Fitting a minibinder to a DsrE family protein

The chemical problem at this site is to cover small, poorly shielded residues, such as alanine, glycine and proline, while accommodating the carboxylates scattered around them. The surface belongs to a DsrE family protein from Pseudomonadota, and the binder has 69 residues.

Target sequence: MMKSIMVSMAGVSLAIAGPAAAQSPEWTTPTIQGYGKIKNYPNAAERPIPGMEYKLVWAIDSDAQREGVNRTLWSAARVVNLLTAGGVPQDDIDIAIVLYGPAIDAALTNEAYAAAHDGAQNPNLELMKALHDFGVKFYACGQTMAGSDIAESDLNEFTEMSLSAQIVLTNYALQGYVTMPDG

Starting binder: QNIFDENYENYDPEELIALIRRVKALLATGKLTRRERLRARIMLMKLKKKLRDKGGVDPDDDDDDFYYW

The predicted pose of the binder on its target:
Amino acid sequence: MMKSIMVSMAGVSLAIAGPAAAQSPEWTTPTIQGYGKIKNYPNAAERPIPGMEYKLVWAIDSDAQREGVNRTLWSAARVVNLLTAGGVPQDDIDIAIVLYGPAIDAALTNEAYAAAHDGAQNPNLELMKALHDFGVKFYACGQTMAGSDIAESDLNEFTEMSLSAQIVLTNYALQGYVTMPDG
Amino acid sequence: QNIFDENYENYDPEELIALIRRVKALLATGKLTRRERLRARIMLMKLKKKLRDKGGVDPDDDDDDFYYW
Repeated sequence: MMKSIMVSMAGVSLAIAGPAAAQSPEWTTPTIQGYGKIKNYPNAAERPIPGMEYKLVWAIDSDAQREGVNRTLWSAARVVNLLTAGGVPQDDIDIAIVLYGPAIDAALTNEAYAAAHDGAQNPNLELMKALHDFGVKFYACGQTMAGSDIAESDLNEFTEMSLSAQIVLTNYALQGYVTMPDG
Repeated sequence: QNIFDENYENYDPEELIALIRRVKALLATGKLTRRERLRARIMLMKLKKKLRDKGGVDPDDDDDDFYYW
């Protein structure tokens, strides 16, 4: 009976039966909440590296959607969630995004977006606010704007006009930013 | 004139080219409001990208129809 008591204390380790949840993490959006869901596997290879600077640039022309928003913006939120869940602090994450071609929709005010979409509000604004508040910089391609008769006043509050998506991409890449895939 | 309500998601390249021509014709009327011109130009960019993604070529394409970046 003395062995049973010791086994009860250690062997009743309720943790023995319980930890299946620790081996199967849930989908979560820990930083950009509501967008870019992740599973944070603690034992995965090639995890985020605390202390590394993550300098990333997207040039987005795809208007494909996921969960009602631009799919590539959703993917940018996912990268922020992955990095921060892995212990990379906000100050070590430096992201720039330039919107061009059909993706210019995301850069619009609700008023300009509604003009182009039968009265619909810009569905990307909540996501862009969250990314902007995290420190993401948004540009609209001035060349696309010129070709589409989009005025600077048509850009939402998170987005500034740049000269060209090509120039944004080139300038950031020459400063050591990794070019992220569109789509 | 419900060109803007047309669902082109599954159009083949020939159908996309025909719709591009109709959007260009609408723009050429000179009768669109600024809001309607913005809508038409954005739609045109989306159609041209979709055509290119499907491997199609618009025989009437030129530089003023290309979205710049």

All structures and outcomes here are computed predictions, and none has been tested experimentally.

The binder lays its second helix across the site, while its aromatic C-terminal tail lies near the target's Tyr100, Gln143 and Ser164. Each mutant is made from, and compared with, the template, meaning the best design so far. Edited residues belong to the binder, and the partners they touch belong to the target.

The first mutant is p.Arg35Tyr/p.Met45Ile/p.Lys49Leu. Arg35 rests on target Ala115, Met45 on Gly101 and Thr144, and Lys49 on Asp61 and Pro102. After these edits, the binder is predicted to bind far more loosely. No reliable placement emerges, so the loss cannot be traced to any one side chain.

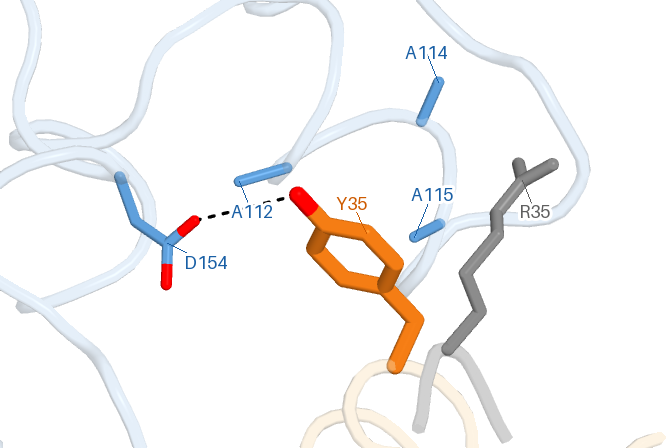
The p.Arg35Tyr edit near target Ala112, Ala115 and Asp154, with the old side chain gray, the new one orange and target residues blue. Each close-up shows one of several predicted models, with close polar atoms joined by dashes; a bond that most other predictions lack is treated as absent in the text.

In p.Arg35Ile/p.Arg39Asn/p.Tyr68Leu, Arg35 again starts on target Ala115. Arg39 lies on Ala116 and pairs with Asp118, while Tyr68 touches Gln143 and bonds through its backbone to Thr144. One would expect this variant to bind more weakly than the template. Its position is uncertain, though removing positive charge beside an acidic surface may contribute.

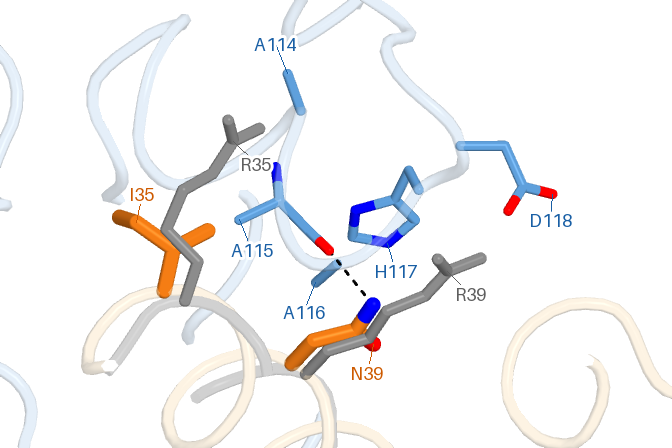
The p.Arg39Asn and p.Arg35Ile edits beside target Ala115, Ala116 and Asp118.

Next is p.Arg41Lys/p.Arg52Lys. Arg41 lies on target Ser148 and hydrogen-bonds to the Gly147 backbone; Arg52 has no stable partner. Think of this pair as a predicted upgrade to binding, and it becomes the template. Lys41 keeps both interactions and Lys52 stays free. Binder Lys49 gains a salt bridge to target Asp61, which may help, although binder Lys46 stops leaning on Pro102.

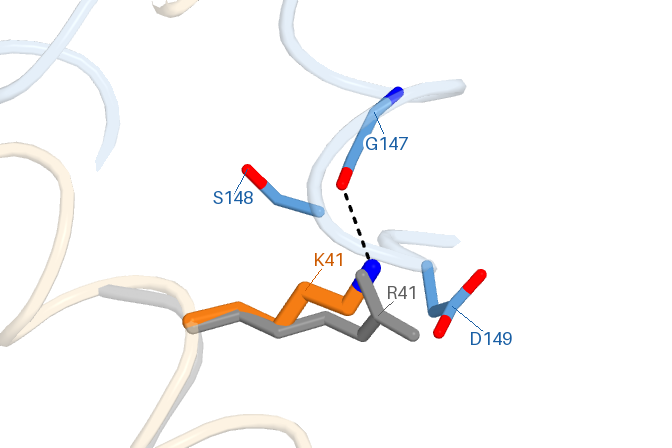
The p.Arg41Lys edit beside target Gly147, Ser148 and Asp149.

With p.Arg37Pro/p.Tyr67Arg, the starting contacts are Arg37's salt bridge to target Asp149 and Tyr67's hydrogen bond to Asp61 and packing against Gly101 and Pro102. Computationally, this binder binds comparably to the template, which stays. Pro37 has no partner, but Arg67 pairs with target Asp61 and binder Arg35 with Asp154, perhaps compensating.

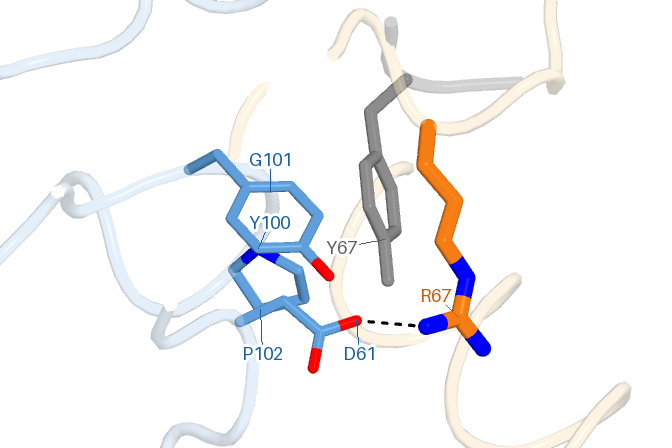
The p.Tyr67Arg edit near target Asp61, Tyr100, Gly101 and Pro102.

The mutant p.Arg35Lys/p.Ile42Leu/p.Tyr67Phe changes the residues facing target Ala115, Ala116 and the Asp61–Pro102 patch, respectively. In the prediction it appears to leave binding unchanged, and it is not kept. Lys35 still covers Ala115, Leu42 only grazes its surroundings, and Phe67 loses steady contact, suggesting that Tyr67's interactions are dispensable here.

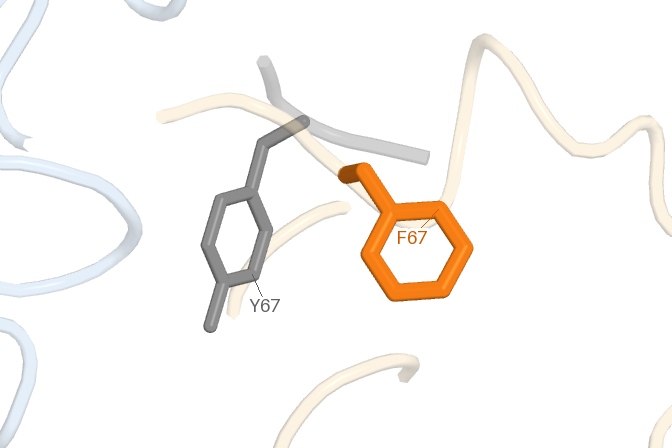
The p.Tyr67Phe edit, with the old binder laid onto the new pose and no target residue near enough to draw.

In p.Arg39Thr/p.Lys49Gly, both original residues make salt bridges, Arg39 to target Asp118 and Lys49 to Asp61, and they also cover Ala116 and Pro102. After these edits, predicted binding is much looser. The model finds no convincing arrangement. Neither replacement can pair with a carboxylate, and glycine may also destabilize the helix.

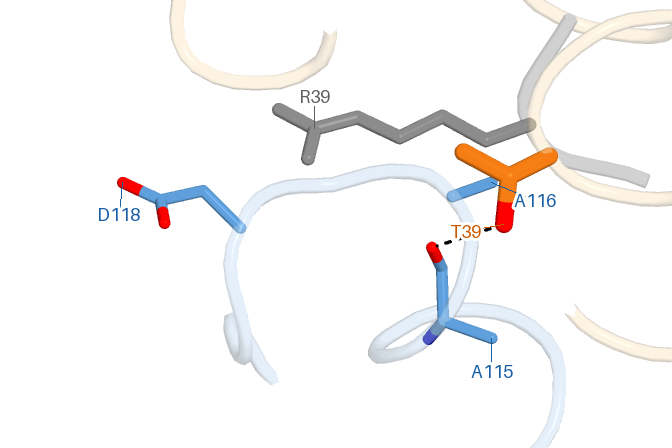
The p.Arg39Thr edit beside target Ala115, Ala116 and Asp118.

Consider p.Lys46Arg/p.Tyr67Arg/p.Trp69Phe. Lys46 bridges target Asp63 and Asp105, and Tyr67 sits by Asp61 and Pro102. Trp69 rests on Tyr100, Ala165 and Gln166, its backbone bonding to Ser164 through Gln166. One would expect far weaker binding than the template's. The complex has no dependable geometry. Since Arg67 was tolerated earlier, suspicion falls on the other edits or the combination.

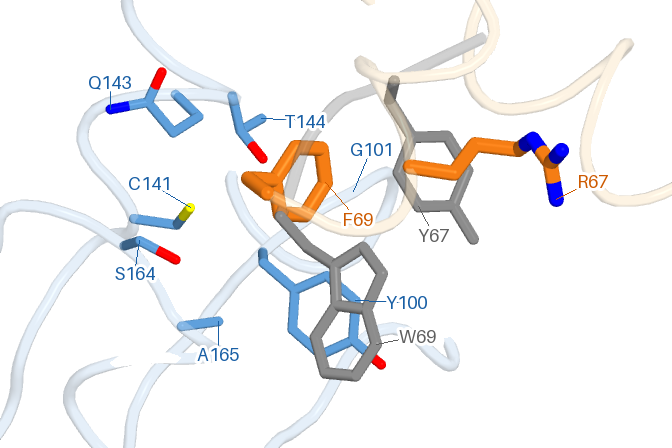
The p.Trp69Phe and p.Tyr67Arg edits near target Tyr100, Gln143, Ser164 and Ala165.

In p.Leu38Met/p.Lys50Arg/p.Asp61Leu, Leu38 touches target Ile150, while the binder's Lys50 and its own Asp61 make no lasting contact. Think of these edits as a computed upgrade, and all are carried forward. Met38 reaches target Ala112 and Asp149 as well as Ile150; Arg50 and Leu61 remain unengaged. Binder Arg35 gains Ala112 and Asp154, and Lys46 bonds to the Pro102 backbone, while the Lys41–Gly147 and Lys49–Asp61 bonds lapse. Broader packing and less negative charge on the binder are both plausible explanations.

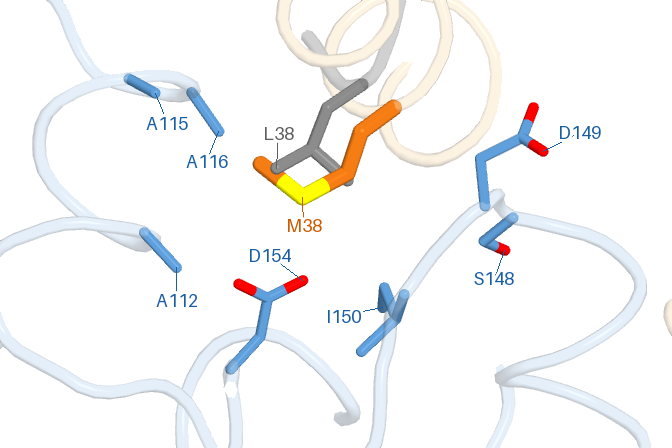
The p.Leu38Met edit among target Ala112, Asp149 and Ile150.

The pair p.Met45Arg/p.Tyr67Asn alters neighbors on target Gly101 and Pro102, with Met45 also touching Thr144, and Tyr67 also touching Asp61 and Tyr100. Computationally, this binder compares unfavorably with the template. Arg45 keeps the packing and adds hydrogen bonds to Gly147 and Ser148, while Asn67 merely brushes Tyr100. The new bonds may not repay the cost of desolvating a charge.

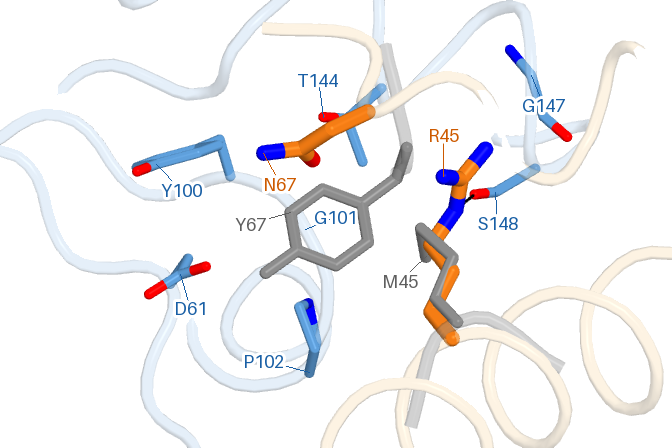
The p.Met45Arg and p.Tyr67Asn edits around target Gly101, Pro102, Thr144 and Ser148.

Then comes p.Arg34Lys/p.Tyr67Phe/p.Trp69Asn. Arg34 pairs with target Asp154 and bonds to the Asp149 backbone, while both aromatics lie against Tyr100. The edits appear to have no effect on predicted binding, so the template stands. Lys34 disengages and Phe67 hardly reaches Tyr100. Asn69 touches Gln143 and retains the backbone bond to Ser164. A new bridge from binder Arg35 to Glu111 may offset the losses.

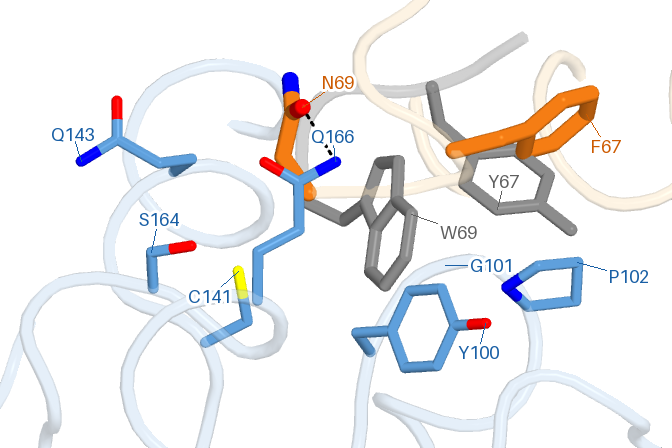
The p.Trp69Asn and p.Tyr67Phe edits near target Tyr100, Gln143 and Ser164.

In p.Arg39Tyr/p.Met45Ile/p.Lys46Glu, Arg39 starts paired with target Asp118, Met45 over Gly101, Pro102 and Thr144, and Lys46 between Asp63 and Asp105. After these edits, the modelled binder binds far more loosely. It shifts on the surface, bringing Tyr39 to Asp63 and leaving Ile45 and Glu46 without partners. Glutamate is probably repelled by the aspartates that held lysine.

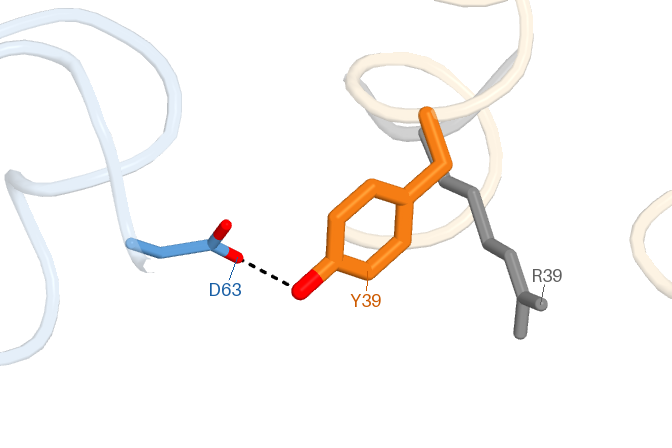
The p.Arg39Tyr edit by target Asp63, with the old binder laid onto the new pose.

The mutant p.Arg34Lys/p.Met38Ile/p.Arg39Tyr replaces the residues bridging to target Asp154 and Asp118, along with the methionine spanning Ala112, Asp149 and Ile150. One would expect weaker binding. Lys34 is free, Ile38 misses Ala112, and Tyr39 covers Ala116 and hydrogen-bonds to His117. That neutral bond seems a poor substitute for the Asp118 salt bridge, though the edits cannot be separated.

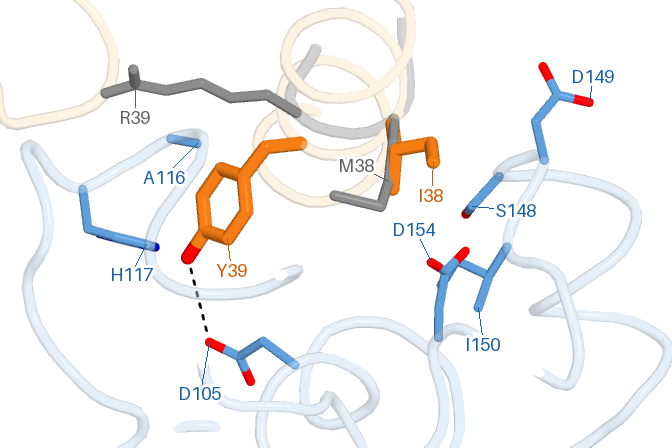
The p.Met38Ile and p.Arg39Tyr edits near target Ala116, His117, Asp149 and Ile150.

In p.Arg35Ile/p.Met45Gln, Arg35 covers target Ala112 and Ala115 and pairs with Asp154, while Met45 covers Gly101, Pro102 and Thr144. Think of this as a large predicted downgrade. Ile35 scarcely reaches Ala115, and Gln45 loses Thr144. A short, branched residue at one site and a polar amide at the other probably both make poorer lids.

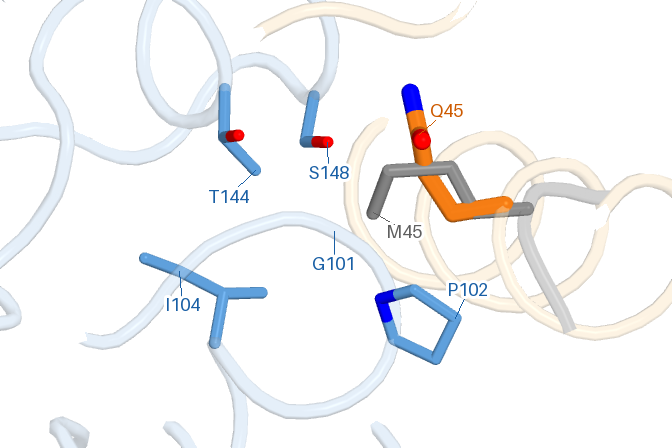
The p.Met45Gln edit beside target Gly101, Pro102 and Thr144.

With p.Asp5Ser/p.Arg35Met/p.Arg37Asn, Asp5 starts near the like-charged target Asp118, Arg35 on the alanines and Asp154, and Arg37 paired with Asp149. Computationally, this binder binds comparably to the template and is set aside. Ser5 and Asn37 make only glancing contact, but Met35 still covers Ala112 and Ala115. Reach may matter more than charge at position 35, although relieved repulsion could mask a cost.

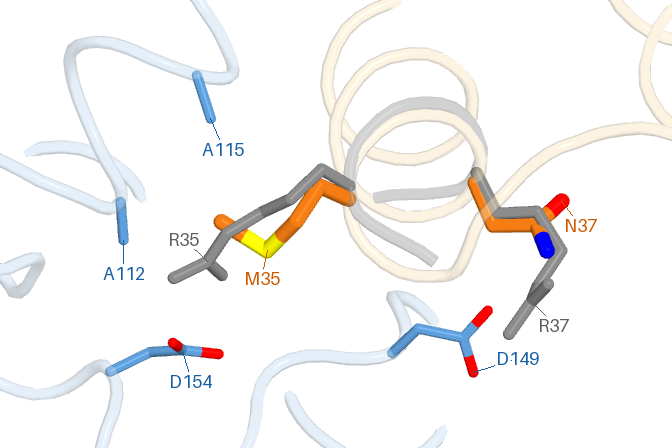
The p.Arg35Met and p.Arg37Asn edits near target Ala112, Ala115, Asp149 and Asp154.

In p.Arg39Val/p.Tyr67Arg, Arg39 holds target Ala116 and Asp118, and Tyr67 holds Asp61 and Tyr100 through Pro102. The pair appears to impair predicted binding. Val39 packs against Ala115 and Ala116, and Arg67 finds no partner. Given the earlier tolerance at position 67, the missing Asp118 bridge is the likelier cause.

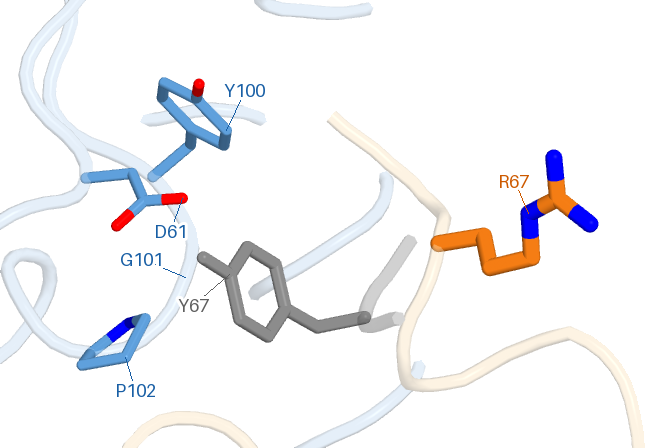
The p.Tyr67Arg edit near target Asp61, Tyr100, Gly101 and Pro102.

For p.Lys41Arg/p.Leu47Ala, Lys41 now lies on target Ser148 and pairs with Asp149, while Leu47 has no regular partner. After these edits, the binder is predicted to bind as before, and the template is retained. Arg41 reproduces both contacts, Ala47 stays clear, and binder Arg50 picks up Asp63. Either basic residue seems to suit position 41.

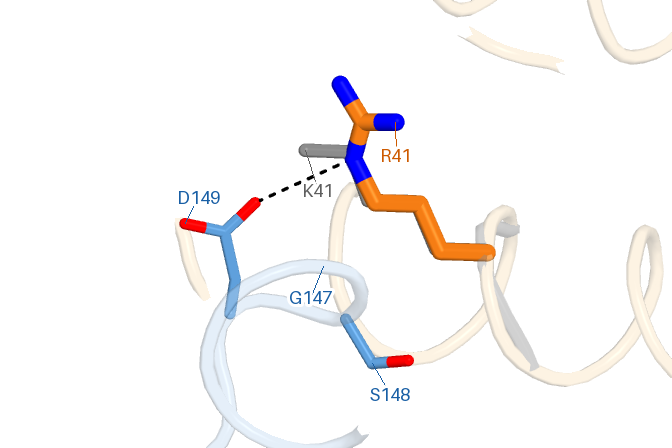
The p.Lys41Arg edit beside target Gly147, Ser148 and Asp149.

In p.Leu26Ala/p.Arg34Lys/p.Asp62Ser, only Arg34 engages the target, at Asp149 and Asp154; Leu26 is in the first helix and Asp62 in a loop. One would expect tighter binding, and this mutant becomes the template. None of the new residues makes steady contact. Binder Arg35 gains target Glu111, Ile42 gains Ile150, and Asp5 is no longer close to Asp118, while Met38 keeps only Ile150. These shifts and the lost negative charge may help. Lys34 has accompanied neutral, worse and better predictions, so it cannot take the credit.

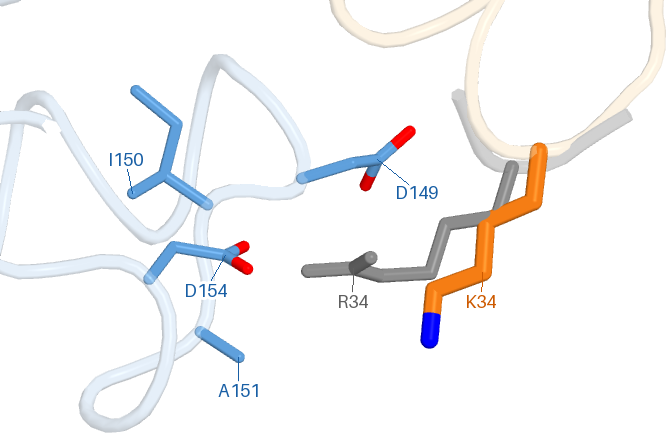
The p.Arg34Lys edit near target Asp149, Ile150 and Asp154.

That template is the best design overall, with a confidently modelled interface and predicted binding far better than the start. It carries p.Leu26Ala/p.Arg34Lys/p.Leu38Met/p.Arg41Lys/p.Lys50Arg/p.Arg52Lys/p.Asp61Leu/p.Asp62Ser.

Final binder: QNIFDENYENYDPEELIALIRRVKAALATGKLTKRERMRAKIMLMKLKKRLKDKGGVDPDLSDDDFYYW

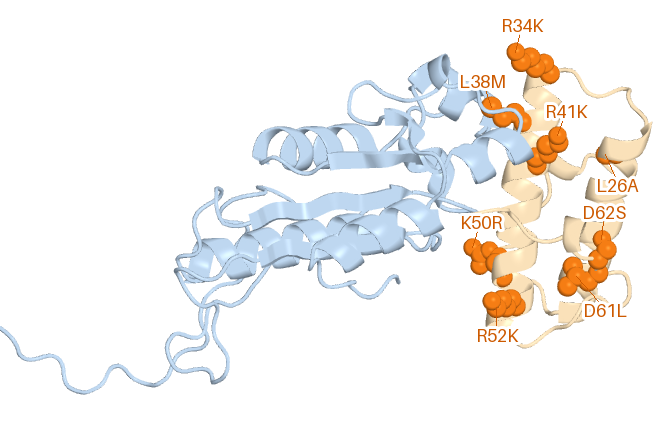
The final complex, with the target pale blue, the binder pale orange and side chains that differ from the start as orange spheres.

The predictions favor a helix of long side chains that cover the target's small residues and reach its carboxylates, with the caveat that no edit was tested alone. On the binder, they favor Arg39 for target Asp118, Lys46 for Asp63 and Asp105, Lys49 over Asp61 and Pro102, and Met45 over Gly101, Pro102 and Thr144. Every mutant altering one of these fares worse. Binder position 35 suits an unbranched arginine, lysine or methionine across the target's alanines, position 38 a methionine against Ile150, and position 41 either lysine or arginine by Asp149. Positions 34, 37 and 67 are more forgiving, and the tail can do without Trp69 in at least one setting. Shedding acidic loop residues accompanies predicted gains. What to avoid is a short or branched residue at 35, a neutral one at 39 or 49, a polar or branched one at 45, and an acid at 46.